The target is a protein-tyrosine-phosphatase from a Chloroflexota bacterium.

Target sequence: MPSILFVCTGNHYRSPIAAAAFRRQLDQHGLADQWAVGSAGTWTTPDQPPFPNAVRVARELGLDIHDHMTRMVTADELAKYDLVLVMEQGHKEAITYEFSLPGRRVSLLSNVVDQVEYDISDPADPRVDAMEVASELCDLIQRGFSEICRLAEVNCSERS

Starting minibinder sequence: DEVREELAELIEELVEQIRERAERLGPDPDLPEIVASHRDQLDALADMSPEEAERRLRFMPREFARKLRRVLRRRQ

Predicted structure:
Amino acid sequence: MPSILFVCTGNHYRSPIAAAAFRRQLDQHGLADQWAVGSAGTWTTPDQPPFPNAVRVARELGLDIHDHMTRMVTADELAKYDLVLVMEQGHKEAITYEFSLPGRRVSLLSNVVDQVEYDISDPADPRVDAMEVASELCDLIQRGFSEICRLAEVNCSERS
Amino acid sequence: DEVREELAELIEELVEQIRERAERLGPDPDLPEIVASHRDQLDALADMSPEEAERRLRFMPREFARKLRRVLRRRQ
């Protein structure tokens, strides 16, 4: 069963929304029961709900993250997933360095979809529009769905 | 100790930023716990080796890590 983990800093907003958007794409393709999808954060308080704004914004985009609970990126969590998709270059560098993961296991979401490395902005930053970030995530996930699936399936088949 | 005072002041500043950022994304009854948890994680940096501290900073927001590195480097 192929598996994907979405990672941001807090696991309150970007990664749970990305995970929900990907699950929606799986569901629309009749694949929901054939995949494992999760999210985690690099620096957060575990076992907390998503921010209220994240729940509201997700709902406006047709996504439900109400039951999401935060959790930290750990070696054990990373081992459960074939592909780790991160929001920022700094996330990729930290995970790769700390856990010595092969480069194919950890990728920037933007690079997978657009073949250009750019950070997906943190909506906690007051200069960032939270709805625009959520819309961007949904757009990236929709446009990149086939390639994301392909990468996770390749990694799953090479699981040894 | 002058570095420790400087670090404590920076940590209070960062904790306040964490609080403000979280509040902007909606009222949350768990905010005091979130703030306390982040404060504890930041406070722990003061007693870490340079290698351990850098490992923790690597996972933090870049702006926070940059400010903390500047102060922590002065312990040498």

Every structure and every statement about binding here comes from computation, not from experiment.

The first mutant combines S37L and R62K. In the starting binder, Ser37 in helix 2 hydrogen-bonds to the target's Thr45, and Arg62 in helix 4 grazes the target's Gly90. Predicted affinity decreases sharply. The binder shifts pose, Leu37 only brushes the target's His12, Thr44 and Thr45, and Lys62 has no stable partner. Losing the serine hydroxyl may contribute, but neither substitution is tested alone.

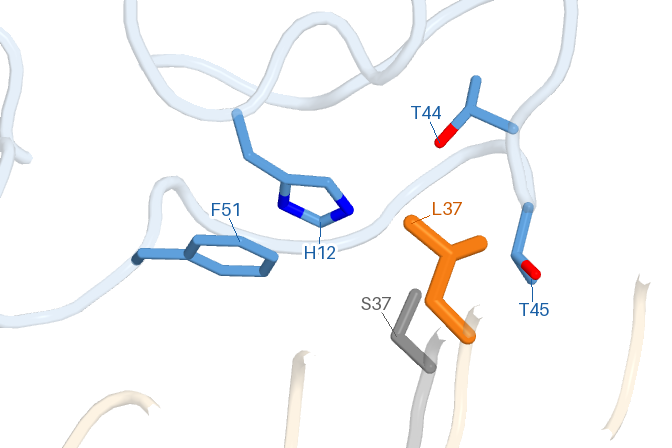
S37L near the target's His12, Thr44, Thr45 and Phe51, with the old binder laid onto the new pose (old side chain gray, new one orange, target residues blue). In every panel, a dashed line is a polar contact in that particular model; the discussion ignores those that don't recur across predictions.

The next mutant pairs L25R with S37T, which alters the same serine. Leu25, in binder helix 1, packs against the target's Phe51, Asn53 and Ala124 and forms a backbone hydrogen bond with Asn53. The result is a large decrease in predicted affinity, with no reliable pose. Since threonine keeps a hydroxyl, the likelier cause is a charge placed in a largely nonpolar contact.

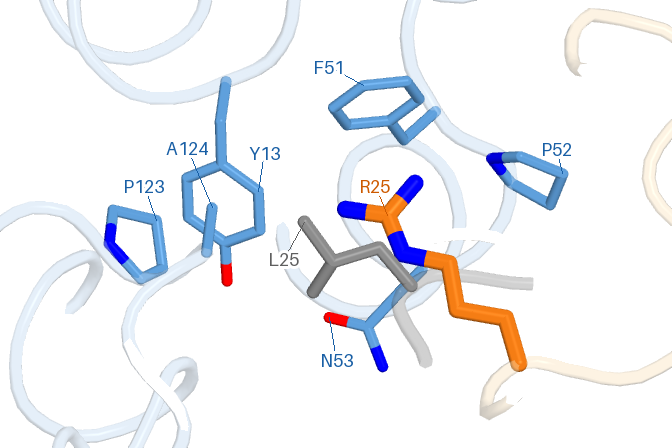
L25R, laid onto the earlier pose, near the target's Tyr13, Phe51, Asn53 and Ala124.

R24Y and R62N replace binder Arg24, which rests on the target's Pro126 from helix 1, and the peripheral Arg62. Predicted affinity decreases. Tyr24 still lies on Pro126 and Asn62 makes no lasting contact, so the contacts offer little explanation.

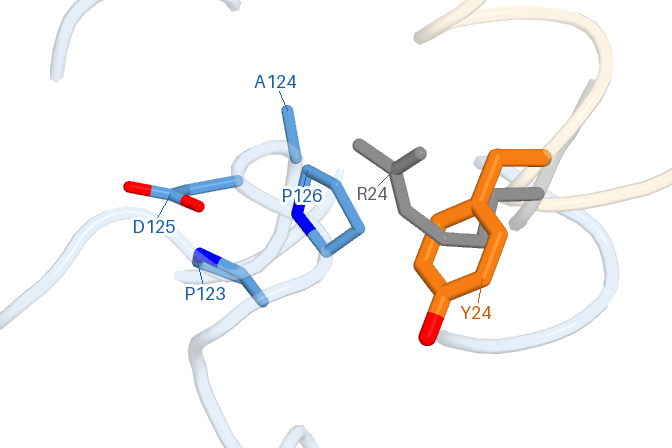
R24Y beside target residues Pro123 to Pro126.

L42K changes a leucine in binder helix 2 that packs on the target's Trp43. This substitution alone greatly decreases predicted affinity and leaves the pose uncertain. Binder Ile18, His38, Met60, Pro61 and Phe64 also surround that tryptophan, and a charged amine is probably costly in such a hydrophobic cluster.

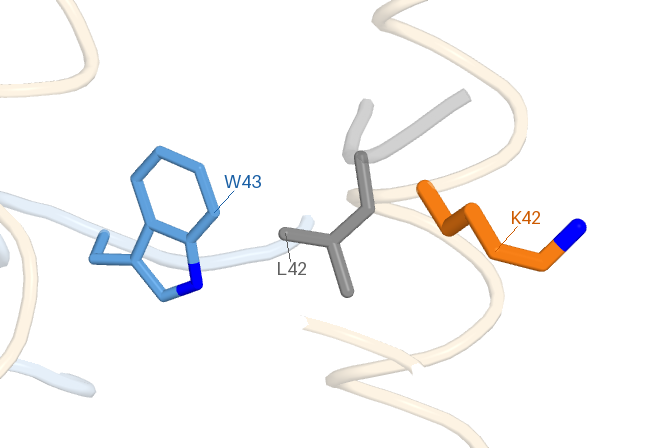
L42K beside the target's Trp43.

In the mutant with R24S and F59L, the binder's Arg24 changes along with Phe59 in helix 3. Phe59 hydrogen-bonds through its backbone to the target's Thr42 and packs against Thr42, Ala94, Ile95, Glu98 and Phe99. Predicted affinity decreases here. Ser24 keeps Pro126 and adds a hydrogen bond to the target's Ala124 backbone, but Leu59 retains only Thr42, suggesting that it is too short to span the site.

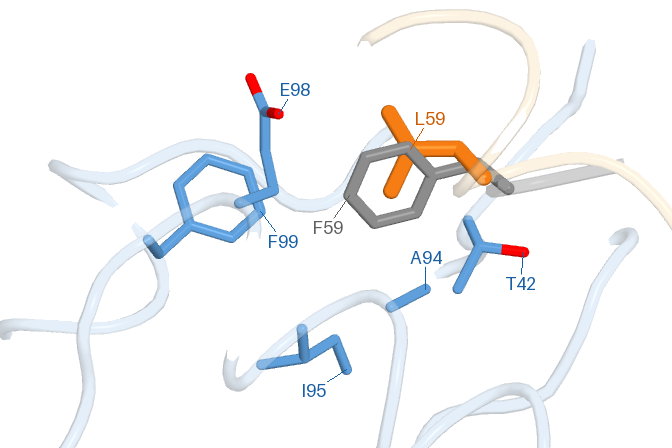
F59L with the target's Thr42, Ala94, Ile95, Glu98 and Phe99.

F59V replaces the same phenylalanine on its own, and predicted affinity decreases steeply. Val59 keeps the backbone bond and touches the target's Thr42 and Trp43, but reaches nothing from Ala94 to Phe99. As with leucine, the lack of reach is the likely problem.

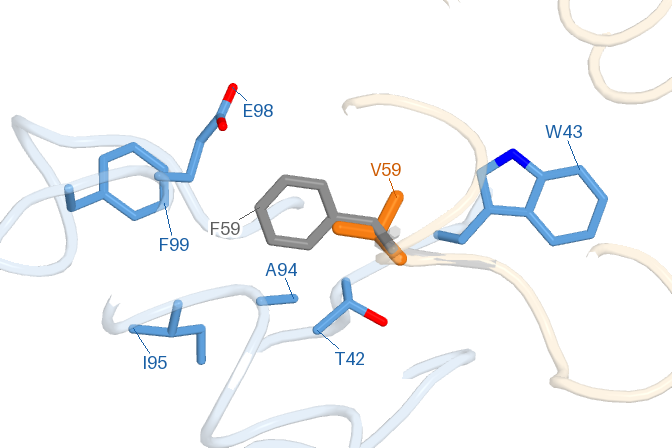
F59V with the target's Thr42, Trp43, Ala94, Ile95, Glu98 and Phe99.

R58Y alters the neighboring residue in binder helix 3, an arginine lying against the target's Ala94 and Tyr97. Predicted affinity decreases. Tyr58 holds Ala94 but loses Tyr97, perhaps because a rigid ring cannot adapt to both.

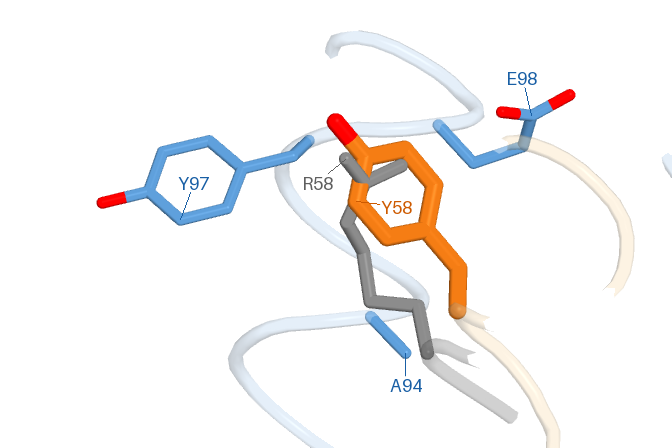
R58Y near the target's Ala94, Tyr97 and Glu98.

Binder Met60, in the loop after helix 3, packs on the target's Trp43. With M60L, predicted affinity decreases. Leu60 touches the same tryptophan, so the contacts do not explain the loss, although a branched side chain may fit the ring less closely.

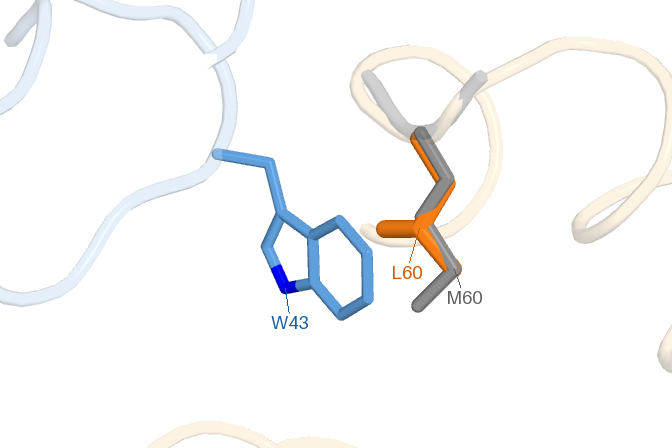
M60L beside the target's Trp43.

P27A replaces a proline in binder helix 2 that makes only glancing contact with the target's Pro52. Predicted affinity increases, and this mutant becomes the best design so far. Ala27 packs on the target's Phe51, and helix 1 gains contacts too: Arg21 forms a salt bridge with the target's Asp122, the Arg24 backbone hydrogen-bonds to Asn53, and Leu25 reaches Tyr13. Removing the proline ring may let this end of the binder settle more closely.

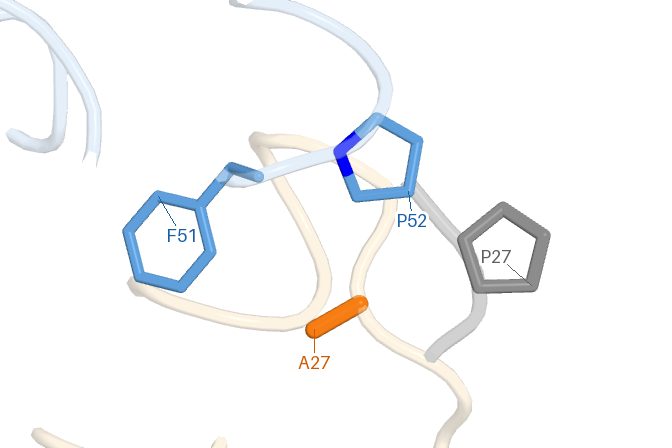
P27A beside the target's Phe51 and Pro52.

On this new background, A22L and R24G are tested together. Binder Ala22 touches the target's Phe51, while Arg24 now hydrogen-bonds to Asn53 and the Ala124 backbone and rests on Pro126. Predicted affinity decreases. Leu22 keeps Phe51, but Gly24 has no stable contact, the Arg21 salt bridge disappears, and Leu25 no longer packs on Tyr13 or Asn53. Glycine may loosen the helix, though the bulkier leucine could share the blame.

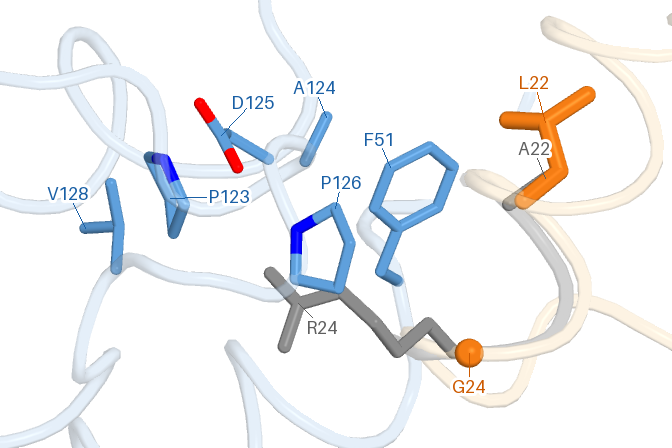
R24G and A22L near the target's Phe51 and Pro123 to Pro126.

R55Y exchanges an arginine in binder helix 3 that packs on the target's Glu98. A decrease in predicted affinity follows. Tyr55 still touches Glu98, and binder Arg58 gains packing there, so the likely cost is the removal of a positive charge beside that acid.

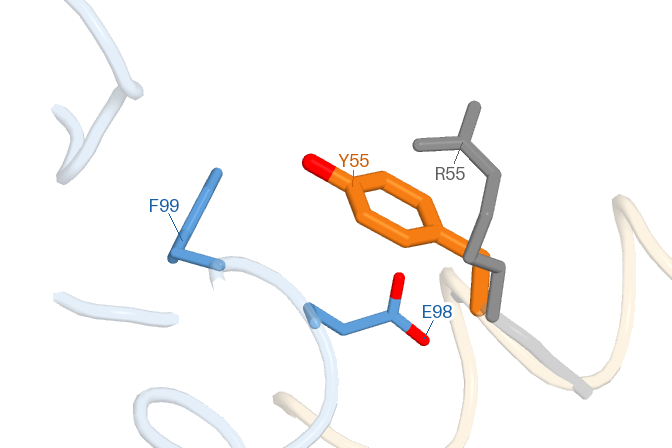
R55Y beside the target's Glu98 and Phe99.

R21H and R24T remove both the binder arginine that pairs with the target's Asp122 and the one that lies on Pro126. Predicted affinity decreases. His21 stays on the target's Ala124 and hydrogen-bonds to its backbone, but the salt bridge is gone, Thr24 finds no steady partner, and binder Leu25 loses Tyr13. Shorter, uncharged side chains may suit this acidic loop less well.

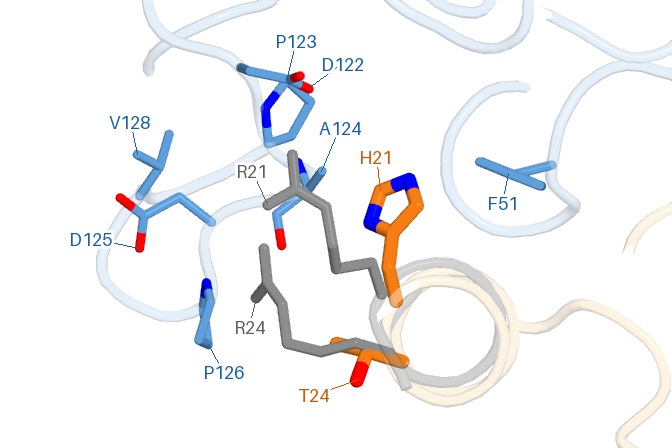
R21H and R24T near the target's Phe51 and Asp122 to Pro126.

H38L changes a histidine in binder helix 2 that packs on the target's Trp43 and Thr44. Predicted affinity is essentially unchanged, and the substitution is not kept. Leu38 holds Trp43 and binder Gln41 gains packing there, while Ser37 loses Thr45 and Leu42 loses Trp43. The new packing may offset these losses.

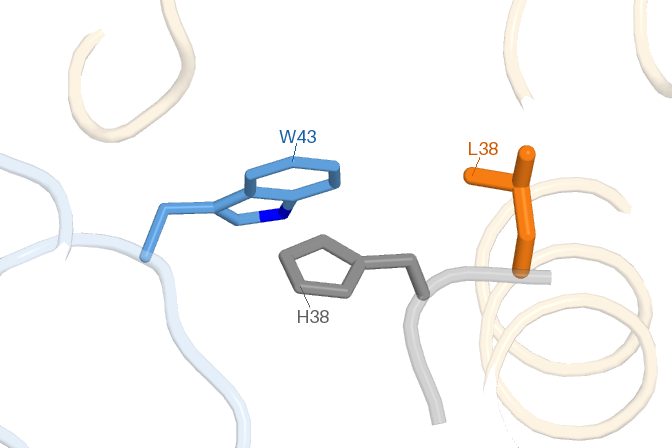
H38L beside the target's Trp43, with the old binder laid onto the new pose.

H38R places arginine at the same position. Again predicted affinity holds roughly steady, so histidine stays. Arg38 packs on the target's Trp43 and Thr44 and hydrogen-bonds to Thr45, but the binder loses the Arg21 salt bridge and the Arg24 bond to Asn53. Position 38 appears to tolerate varied side chains that can lie against the tryptophan.

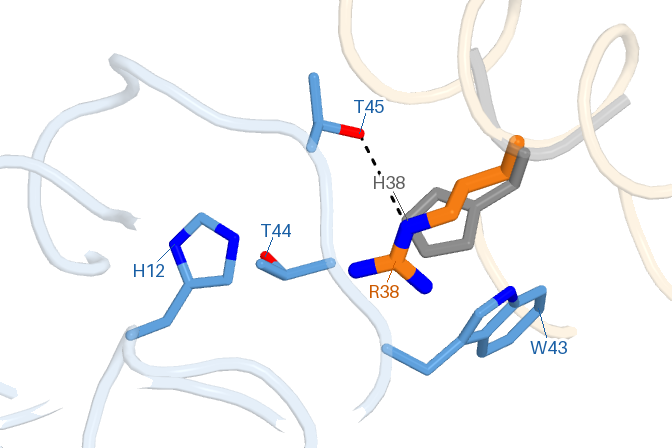
H38R with the target's His12, Trp43, Thr44 and Thr45.

L25K and L42A alter two binder leucines, the first now touching the target's Tyr13, Phe51, Asn53, Pro123 and Ala124, the second Trp43. Predicted affinity decreases drastically, and no dependable pose emerges. Either the new charge at 25 or the lost bulk at 42 could be responsible.

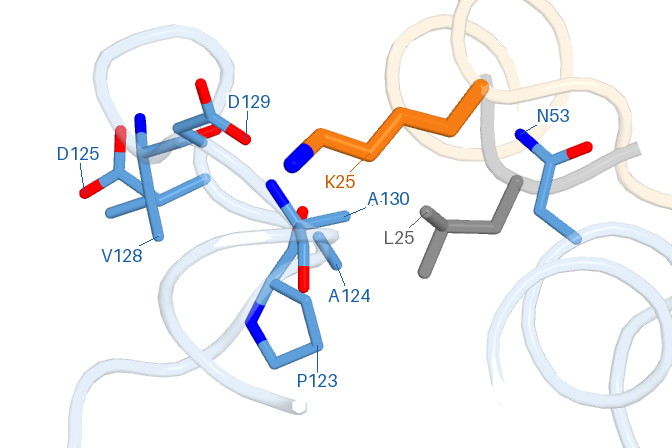
L25K, laid onto the earlier pose, near the target's Asn53, Pro123, Ala124 and Asp125.

A22K and R58P replace binder Ala22, on the target's Phe51, and Arg58, which now packs on and hydrogen-bonds to Tyr97 and forms a salt bridge with Glu98. The decrease in predicted affinity is large. Lys22 hydrogen-bonds to the target's His12 instead, Pro58 touches Gly90 and Ala94, and binder Arg21 and Arg24 lose contacts. New salt bridges from binder Arg56 to Glu98 and Arg62 to Asp119 do not compensate. Proline may distort helix 3, and lysine may displace helix 1.

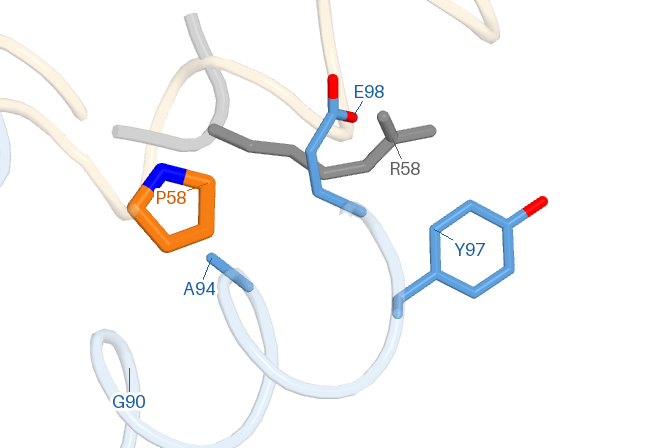
R58P near the target's Gly90, Ala94, Tyr97 and Glu98.

R24K swaps the binder arginine that contacts the target's Asn53, Ala124 and Pro126 for another long, positive residue. Predicted affinity barely moves, and arginine is retained. Lys24 keeps Asn53, packs along Ala124 to Pro126, and hydrogen-bonds to the target backbone at Pro123, Asp125 and Val128, although binder Arg58 loses its salt bridge. Length and charge seem to matter more here than the particular basic group.

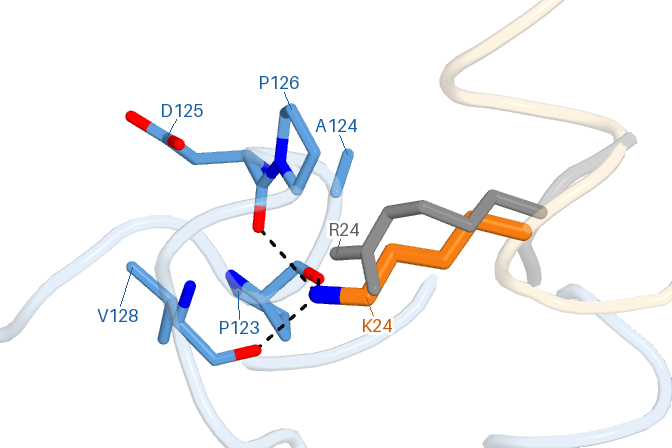
R24K with the target's Pro123 to Pro126 and Val128.

D30Q and R58L change binder Asp30 in helix 2, which has no stable contact in the best design so far, and Arg58, which lies on the target's Tyr97. Predicted affinity increases, and both substitutions join P27A. Gln30 packs on the target's Pro49 and hydrogen-bonds to its backbone, a bond that aspartate cannot donate. Leu58 covers both Ala94 and Tyr97, unlike tyrosine or proline. Either gain may outweigh the loss of the Arg21 and Arg58 salt bridges, the Arg24 bond to Asn53 and the Arg55 packing on Glu98.

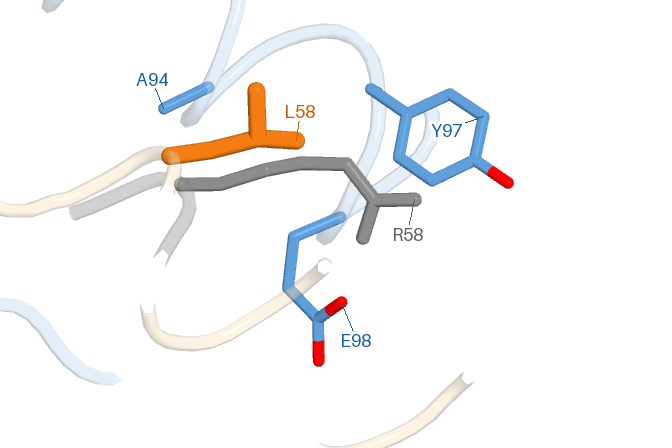
R58L with the target's Ala94, Tyr97 and Glu98.

L25M and F59R then replace binder Leu25, on the target's Tyr13, Phe51, Asn53 and Ala124, and Phe59, which spans from Thr42 to Phe99. Predicted affinity increases, and both are carried forward. Met25 preserves the leucine's contacts and adds Pro123. Arg59 gives up the broad nonpolar packing but stays on Thr42, hydrogen-bonds to the Thr42 and Val73 backbones, and forms a salt bridge with Glu98, while binder Arg55 trades its own bridge to Glu98 for packing. Arginine plausibly supplies the reach that leucine and valine lack, though the two substitutions cannot be credited separately.

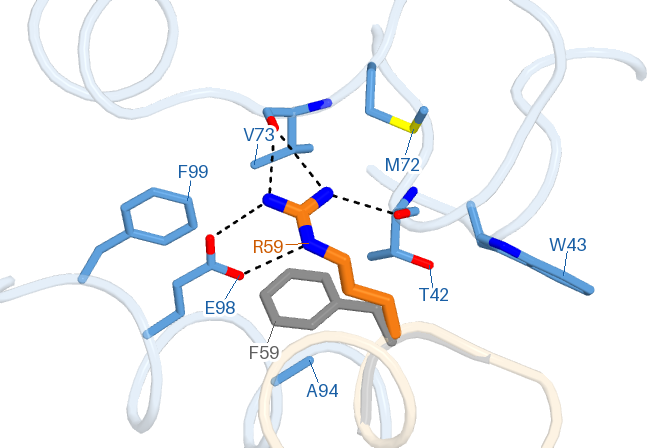
F59R with the target's Thr42, Val73, Glu98 and neighboring residues.

The best design overall carries L25M, P27A, D30Q, R58L and F59R. Its modelled interface is confident, and its predicted affinity is far higher than that of the starting binder.

Final sequence: DEVREELAELIEELVEQIRERAERMGADPQLPEIVASHRDQLDALADMSPEEAERRLLRMPREFARKLRRVLRRRQ

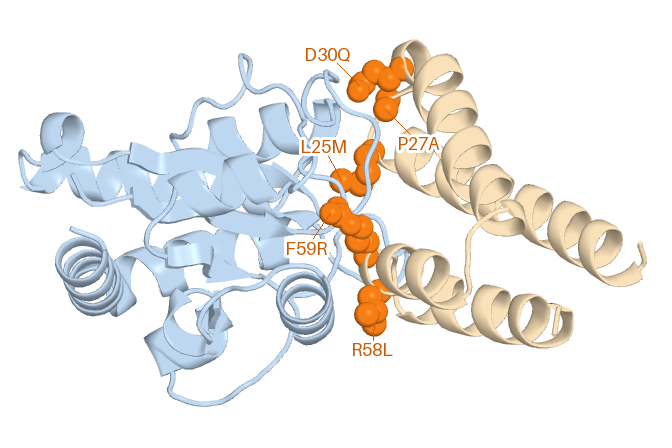
The final complex, with the target pale blue, the binder pale orange and side chains that differ from the start as orange spheres.

The predictions favor a binder that encloses the target's Trp43 with nonpolar side chains, notably Leu42 and Met60, supported by Ile18, Pro61 and Phe64, with some freedom at position 38. Around the target's Phe51, they favor an uncharged, hydrophobic residue at binder position 25 and alanine at 22 and 27. Along the target's Thr45 to Pro49, the preferred design uses hydrogen-bonding residues such as Ser37 and Gln30.

Long, positive side chains at binder positions 21 and 24 appear to suit the target's Asp122 to Pro126 loop. Opposite the target's Ala94, Tyr97 and Glu98, the predictions favor arginine at 55, leucine at 58 and a residue at 59 long enough to link Thr42 with Glu98. They argue against lysine at 42, leucine at 60, tyrosine at 55 or 58 and short side chains at 59. On the weaker evidence of paired substitutions, they also disfavor a positive charge at 25 and proline at 58.